# Nanobody substitutions against an Aeromonas ANR family transcriptional regulator

The target is an ANR family transcriptional regulator from Aeromonas.

Target sequence: MSIQNIKFNGERPNGYQALASRAAEFERQGLYTQASDMWAVAHTAAKNSQNKHWAQCRIDYCVMALQRNWKVAA

Starting nanobody, numbered sequentially rather than by an antibody scheme: DVQLVESGGGLVQPGGSLRLSCAASGFTISIAIMGWFRQAPGKEREFIGTISALGGRTWYAVSEKGRFTISRDNSKNTLYLQMNSLRPEDTAVYYCARAKPFTPEPEYDYWGQGTLVTVSS

In silico complex, binder last:
């Protein structure tokens, strides 16, 4: 799956739902860098405040998960 | 067995304050996104706000910003809703809820039974 083509405007079929679904799958796999990036794209696509906030919460979780892994890797 | 039990509701005068509690069991509250909701008689359930896992970022519905504060005490496995400057229109049954992980939209899979808040002279 290529993530370079996920940036969207308006009424495209890759709106919030599609982006957030892909982000959630990355997160489920523990791929937190990819998940964080995808949740950020979903955040910009969100039209309602609940989804926008949800995406931000998932970004925050992914960032914290990376910080723990970063300390171990370093 | 996941359970959420709200408490702290009651009768309060307009302008007063009240702190609601949500005691969680069957899971560790700090690893979940938690939300507060309310339902006034004859109305649909209304979102109040959420608190994120771990970092504790809070988010509130625009209409409730500034009067309500969500917090949690991880040592007591308990979520709180501090309500200030209460008005008669805040009269409702208040619910806490736990969000499902790994969903594209916020979905809440466990709900408390609710606690009644009445704001009246």

All structures and binding outcomes here are computed predictions, and none comes from an assay.

## Candidate 1: F102P

With F102P in CDR3, predicted binding is essentially unchanged, so the starting design remains the baseline. Proline keeps the phenylalanine's contacts with target Glu27 and Arg28, including the backbone hydrogen bond to Arg28, and adds Ala24. Elsewhere, binder Pro104 trades target Gln17 for Ser21, and binder Ser52 loses target Cys57. An aromatic ring seems dispensable at 102.

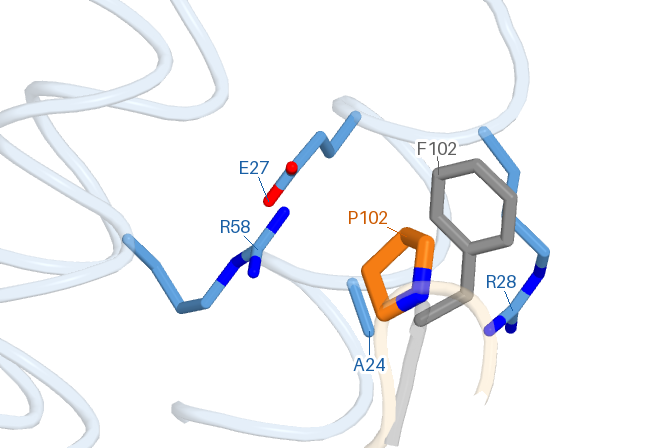
F102P beside target Ala24, Glu27, Arg28 and Arg58, with the old side chain gray, the new one orange and target residues blue. These views use one predicted model apiece and draw its polar contacts as dashes; the text goes by what most predictions agree on, which may be fewer bonds.

## Candidate 2: S52G

S52G in CDR2 ranks better and becomes the baseline. Serine rests against target Cys57, whereas glycine only grazes it. Removing the side chain may relieve crowding or let the loop settle differently, but the contacts alone don't explain the gain.

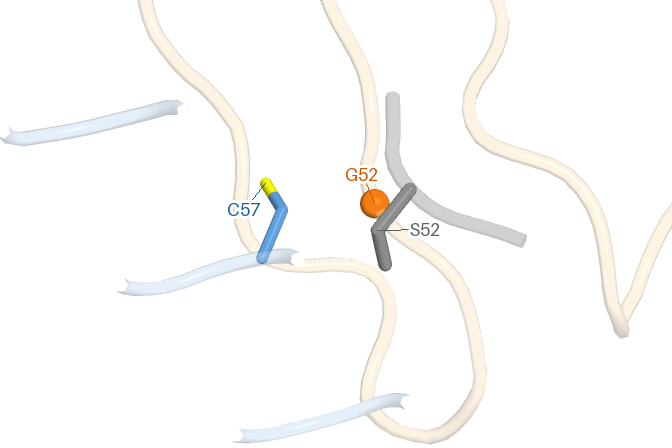
S52G next to target Cys57.

## Candidate 3: E105I

E105I in CDR3 is predicted to be tolerated, without any gain, and is not kept. Glutamate lies against target Asn51, while isoleucine makes only glancing contact with Tyr16, Gln17, Asn51 and Trp54. This suggests that the negative charge is not essential.

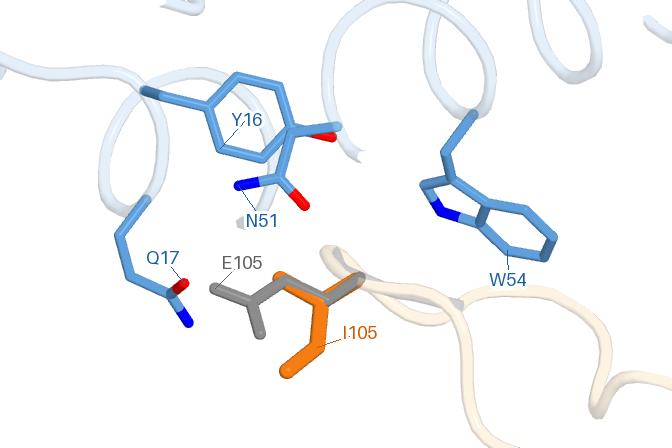
E105I among target Tyr16, Gln17, Asn51 and Trp54.

## Candidate 4: P106S

The predicted effect of P106S in CDR3 is strongly negative, so proline stays. In the baseline its ring sits against target Gln50 and Trp54. The serine variant cannot be placed reliably, leaving its contacts unknown. Proline plausibly supplies both a nonpolar surface for the tryptophan and a restrained backbone, neither of which serine offers.

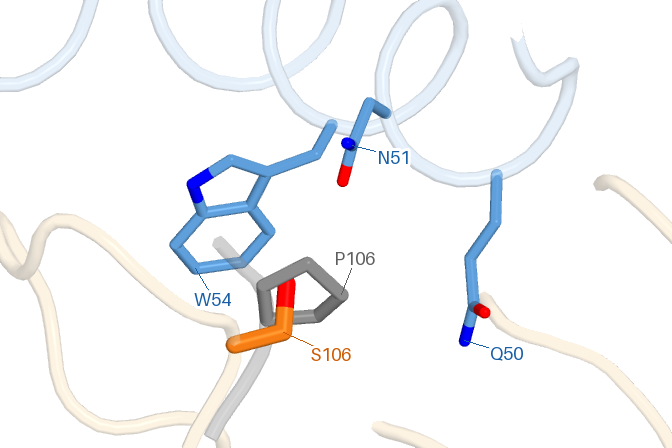
P106S laid onto the earlier design's pose, with target Gln50, Asn51 and Trp54.

## Candidate 5: T103Y

T103Y in CDR3 ranks far worse and is dropped. Binder Thr103 makes a backbone hydrogen bond to target Trp54, and with tyrosine no dependable binding arrangement emerges. Tyrosine has the same backbone groups, so the likelier problem is its bulk or the loss of something specific to threonine's side chain.

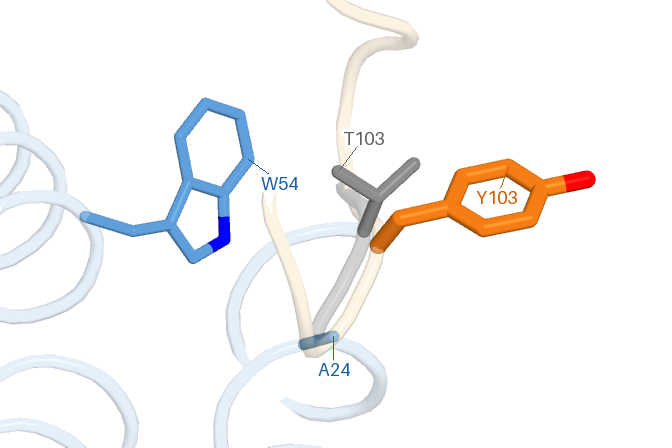
T103Y near target Ala24 and Trp54.

## Candidate 6: I31S

I31S in CDR1 leaves predicted binding about the same, and the baseline stands. Isoleucine only brushes target Tyr61, and serine has no consistent partner. Meanwhile, binder Arg57 gains packing against target Asp60, and binder Trp59 loses it against target Ser49. Position 31 appears to contribute little in this baseline.

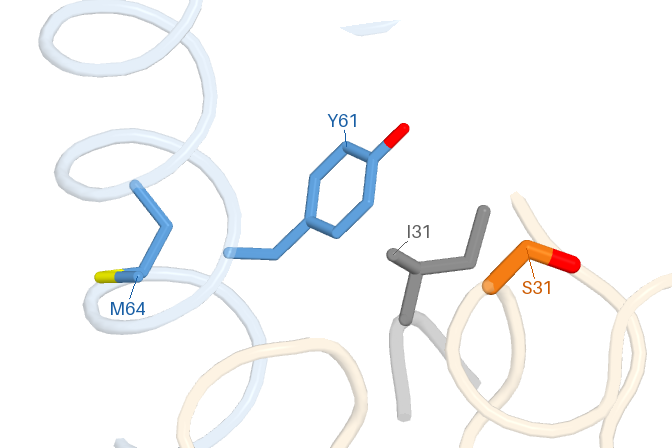
I31S with target Tyr61 and Met64.

## Candidate 7: L54G and F102G

Together, L54G in CDR2 and F102G in CDR3 are predicted to impair binding, and neither is kept. Binder Leu54 leans on target Met64, which glycine hardly reaches. Binder Gly102 makes backbone hydrogen bonds to target Glu27 and Arg28 but lacks the phenylalanine's packing against them. Binder Pro106 also loses target Gln50.

Glycines remove contact surface and loosen loops, either of which could explain the result. The cost cannot be assigned to one substitution.

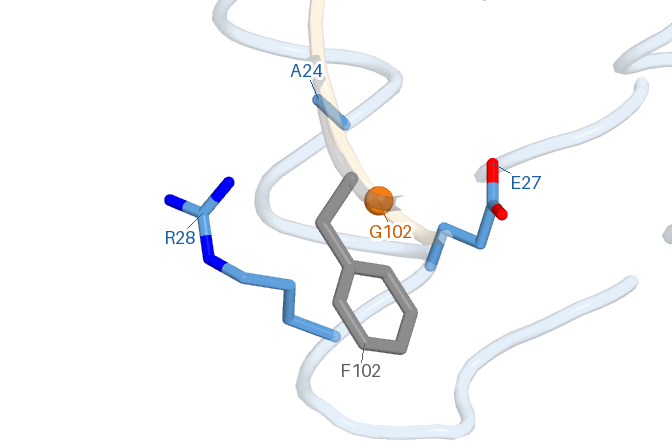
F102G with target Ala24, Glu27 and Arg28.

## Candidate 8: I33V and L54R

Predicted binding is improved by I33V in CDR1 combined with L54R in CDR2, and both join S52G in the baseline. Binder Ile33 contacts target Trp54, Cys57 and Arg58, while the shorter valine retains only Trp54. Binder Arg54 preserves the leucine's contact with target Met64 and extends to Trp70.

Arginine's long aliphatic stem can stand in for leucine, and its flat, charged tip suits aromatic neighbours. Valine might also fit more comfortably against the helix. Either or both could be responsible.

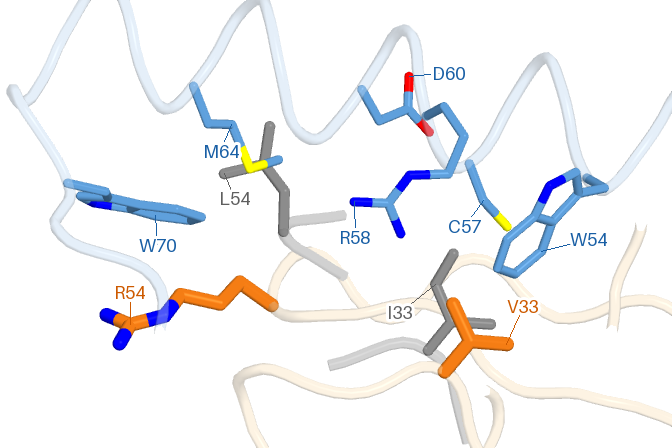
I33V and L54R with target Trp54, Cys57, Arg58, Asp60, Met64 and Trp70.

## Candidate 9: A99V and T103V

The CDR3 pair A99V and T103V is predicted to be severely damaging and is discarded. Both original residues engage target Trp54, Ala99 through packing and Thr103 through a backbone hydrogen bond. The variant has no trustworthy placement. Valine adds bulk at 99 and replaces a hydroxyl with a methyl at 103, so crowding and lost polarity are both possible causes.

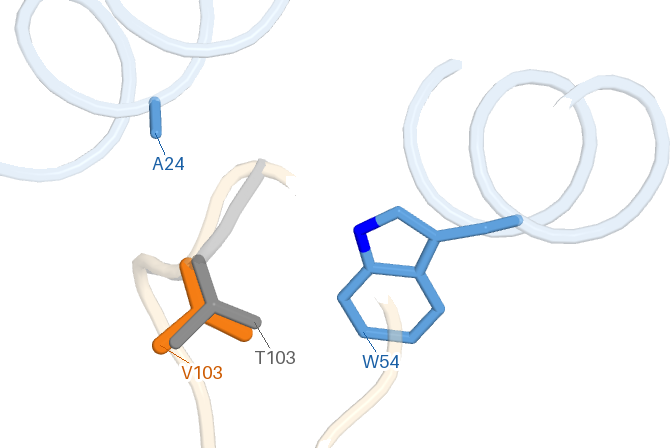
T103V beside target Ala24 and Trp54.

## Candidate 10: T103Y

On the baseline that now includes Val33 and Arg54, T103Y again ranks far worse and is rejected. This time tyrosine is modelled with the backbone hydrogen bond to target Trp54 intact. Binder Glu105 loses its hydrogen bond to target Asn51, while binder Ile31 and Arg57 gain contact with target Met64 and Asp60, respectively.

These shifts don't readily explain so large a drop. Still, the same outcome in two backgrounds argues that tyrosine fits this loop poorly.

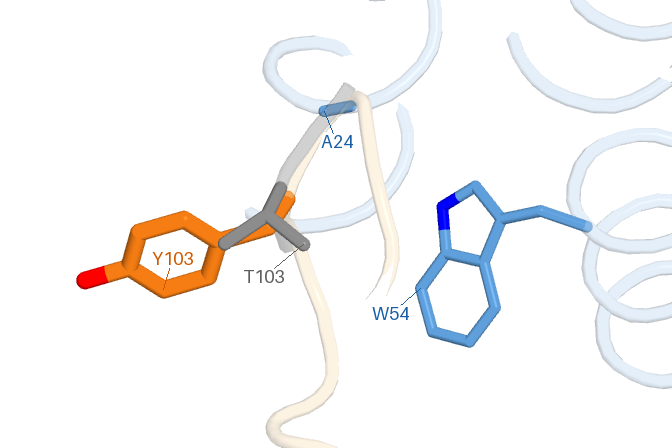
T103Y with target Ala24 and Trp54.

## Candidate 11: G52A and P104Q

Predicted binding is sharply reduced with G52A in CDR2 plus P104Q in CDR3, so the baseline holds. Alanine, like glycine, only skims target Cys57. Binder Pro104 makes backbone hydrogen bonds to target Tyr16 and Trp54 and nestles against Gln17 and Ala20. Glutamine keeps Tyr16 and Ala20, exchanges Gln17 for Ser21 and loses the Trp54 bond. The hydrogen bond from binder Glu105 to target Asn51 also disappears.

Losing proline may reshape CDR3, but a cost from the added methyl at 52 cannot be excluded.

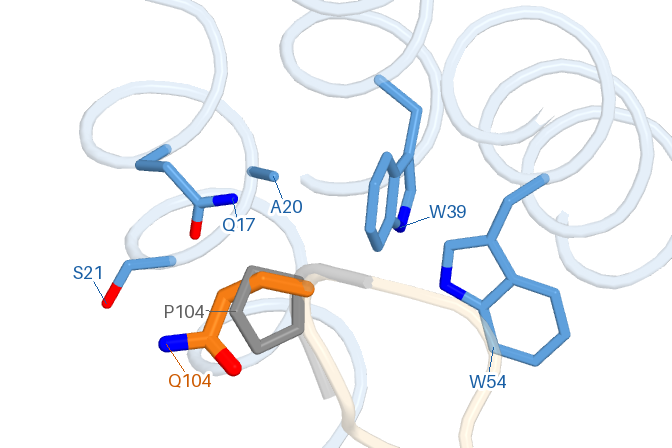
P104Q among target Gln17, Ala20, Ser21, Trp39 and Trp54.

## Candidate 12: E105V

The predicted effect of E105V in CDR3 is neutral, and glutamate is retained. Valine gives up the hydrogen bond and packing with target Asn51, making just light contact with it and with Tyr16, Gln17 and Trp54. Binder Arg57 gains packing against target Asp60. As with isoleucine, the glutamate's interactions appear replaceable.

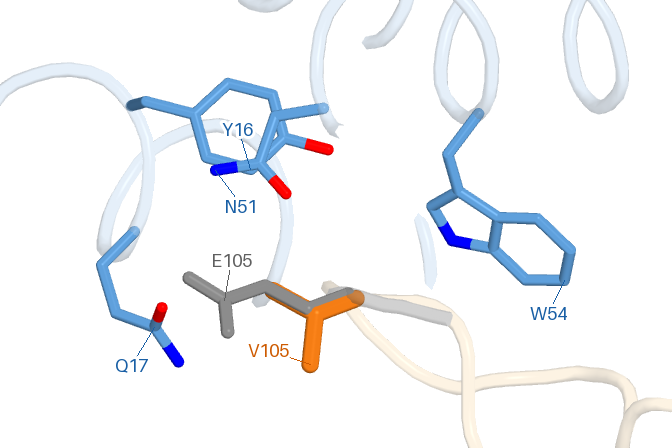
E105V with target Tyr16, Gln17, Asn51 and Trp54.

## Candidate 13: A53V

A53V in CDR2 is predicted to be advantageous and is carried into the baseline. Alanine has no persistent target contact, but valine reaches target Asp60 and Tyr61. Binder Ile31 also gains contact with target Met64, and binder Trp59 forms a hydrogen bond to target Ser49. The added methyl groups probably fill spare room along the helix, where the tyrosine ring offers a nonpolar surface.

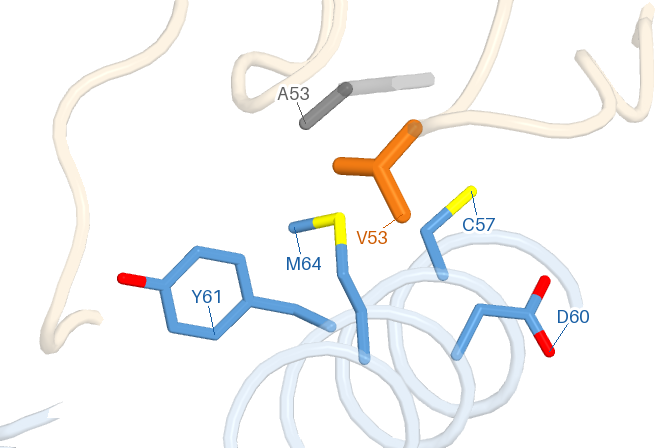
A53V beside target Cys57, Asp60, Tyr61 and Met64.

## Candidate 14: V53A and A99G

Combining V53A in CDR2 with A99G in CDR3 ranks worse, and neither is adopted. Alanine at 53 makes only marginal contact with target Asp60, Tyr61 and Met64, and glycine at 99 largely gives up target Trp54. Binder Trp59 loses its hydrogen bond to target Ser49, and binder Pro104 its backbone bond to target Trp54. Undoing the favorable A53V probably contributes, while the separate effect of A99G is unknown.

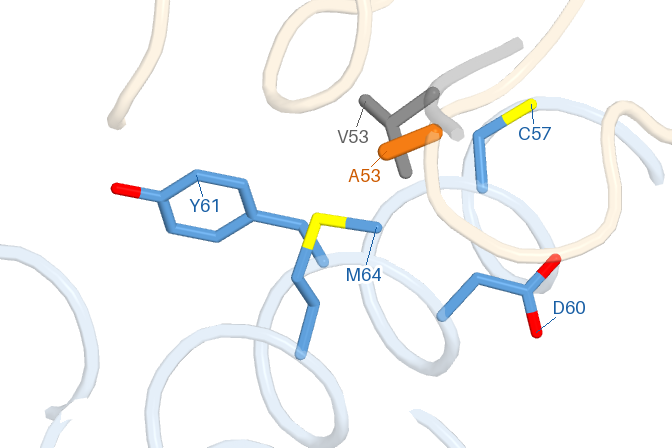
V53A with target Cys57, Asp60, Tyr61 and Met64.

## Candidate 15: I31M and V33E

I31M and V33E, both in CDR1, are predicted to impair binding greatly and are set aside. In the baseline, binder Ile31 meets target Met64, and binder Val33 sits against target Trp54 and Cys57. The variant's position on the target is too uncertain to read contacts from. Burying a carboxylate against that largely nonpolar patch would plausibly be costly, though the methionine may share responsibility.

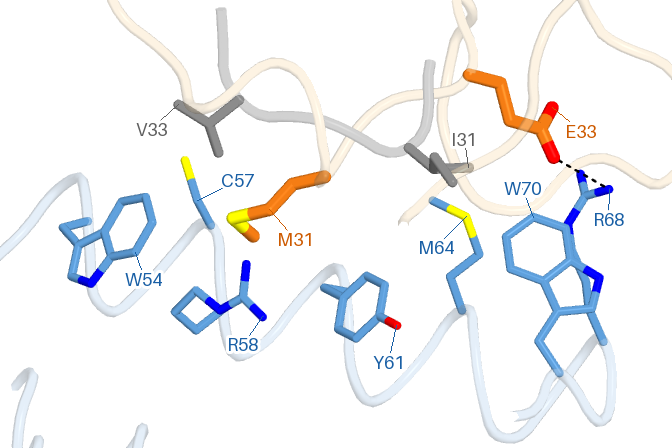
I31M and V33E with target Trp54, Cys57, Arg58, Tyr61, Met64, Arg68 and Trp70.

## Candidate 16: S30K

S30K in CDR1 ranks level with the baseline and is not carried forward. Neither serine nor lysine holds a lasting contact with the target, so the extra length and charge probably stay in solvent.

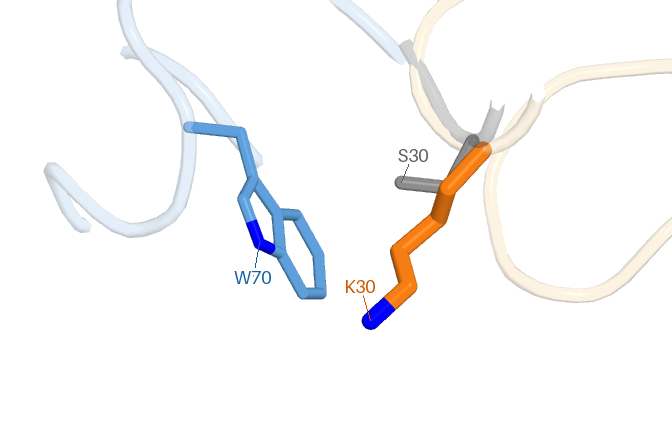
S30K with target Trp70.

## Candidate 17: R54Q and T58I

With R54Q and T58I in CDR2, predicted binding is effectively unchanged, and the baseline stays. Glutamine contacts target Met64 just as arginine does, and isoleucine, like threonine, only brushes target His53. Unless the two effects cancel, binder position 54 does not need a positive charge.

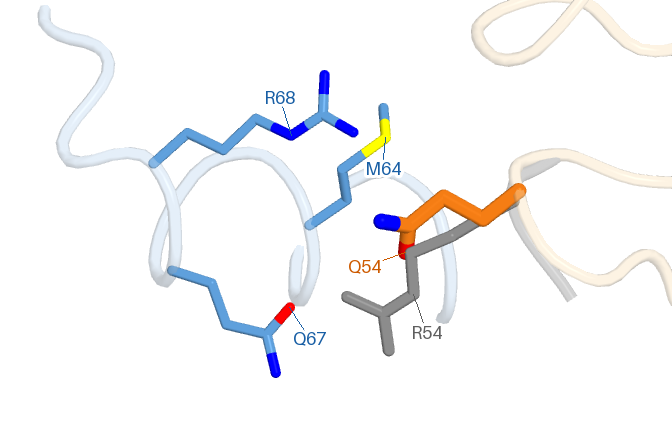
R54Q near target Met64, Gln67 and Arg68.

## The design with I33V, S52G, A53V and L54R

The best design overall carries these four substitutions and ranks far better than the start. Its predicted interface is moderately confident.

Final sequence: DVQLVESGGGLVQPGGSLRLSCAASGFTISIAVMGWFRQAPGKEREFIGTIGVRGGRTWYAVSEKGRFTISRDNSKNTLYLQMNSLRPEDTAVYYCARAKPFTPEPEYDYWGQGTLVTVSS

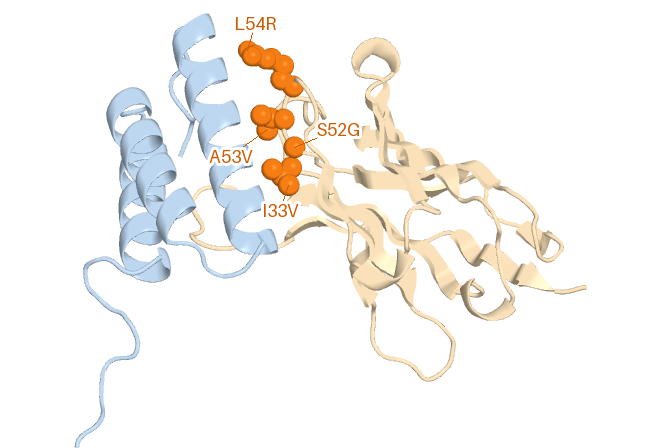
The whole final complex, with the target pale blue, the binder pale orange and side chains that differ from the start as orange spheres.

## What this target wants from a binder

The predictions favor compact residues around target Trp54. Binder Val33, Ala99 and Pro106 lie against it, while Thr103 and Pro104 make backbone hydrogen bonds to it. Every large drop involves a substitution in this group. P106S and T103Y are the clearest ones to avoid, because each is predicted to be damaging alone. V33E, A99V, T103V and P104Q are suspect, but appear only in pairs.

Along the rest of that target helix, the predictions favor glycine over serine at binder position 52, and valine over alanine at 53, facing target Asp60 and Tyr61. Binder position 54 seems to suit a side chain long enough to reach target Met64, such as arginine or glutamine. Avoid reducing both 54 and 102 to glycine.

Other modelled contacts are untested by substitution and are reasonable to preserve. Binder Arg57 forms a salt bridge with target Asp60, and binder Thr50 hydrogen bonds to target His53. Binder Trp59 covers target Ser49, Gln50 and His53, with the binder's framework Phe47 also meeting Gln50.

The predictions leave more freedom at binder positions 30, 31, 102 and 105. Lysine at 30, serine at 31, proline at 102 and isoleucine or valine at 105 are each tolerated, though none improves predicted binding.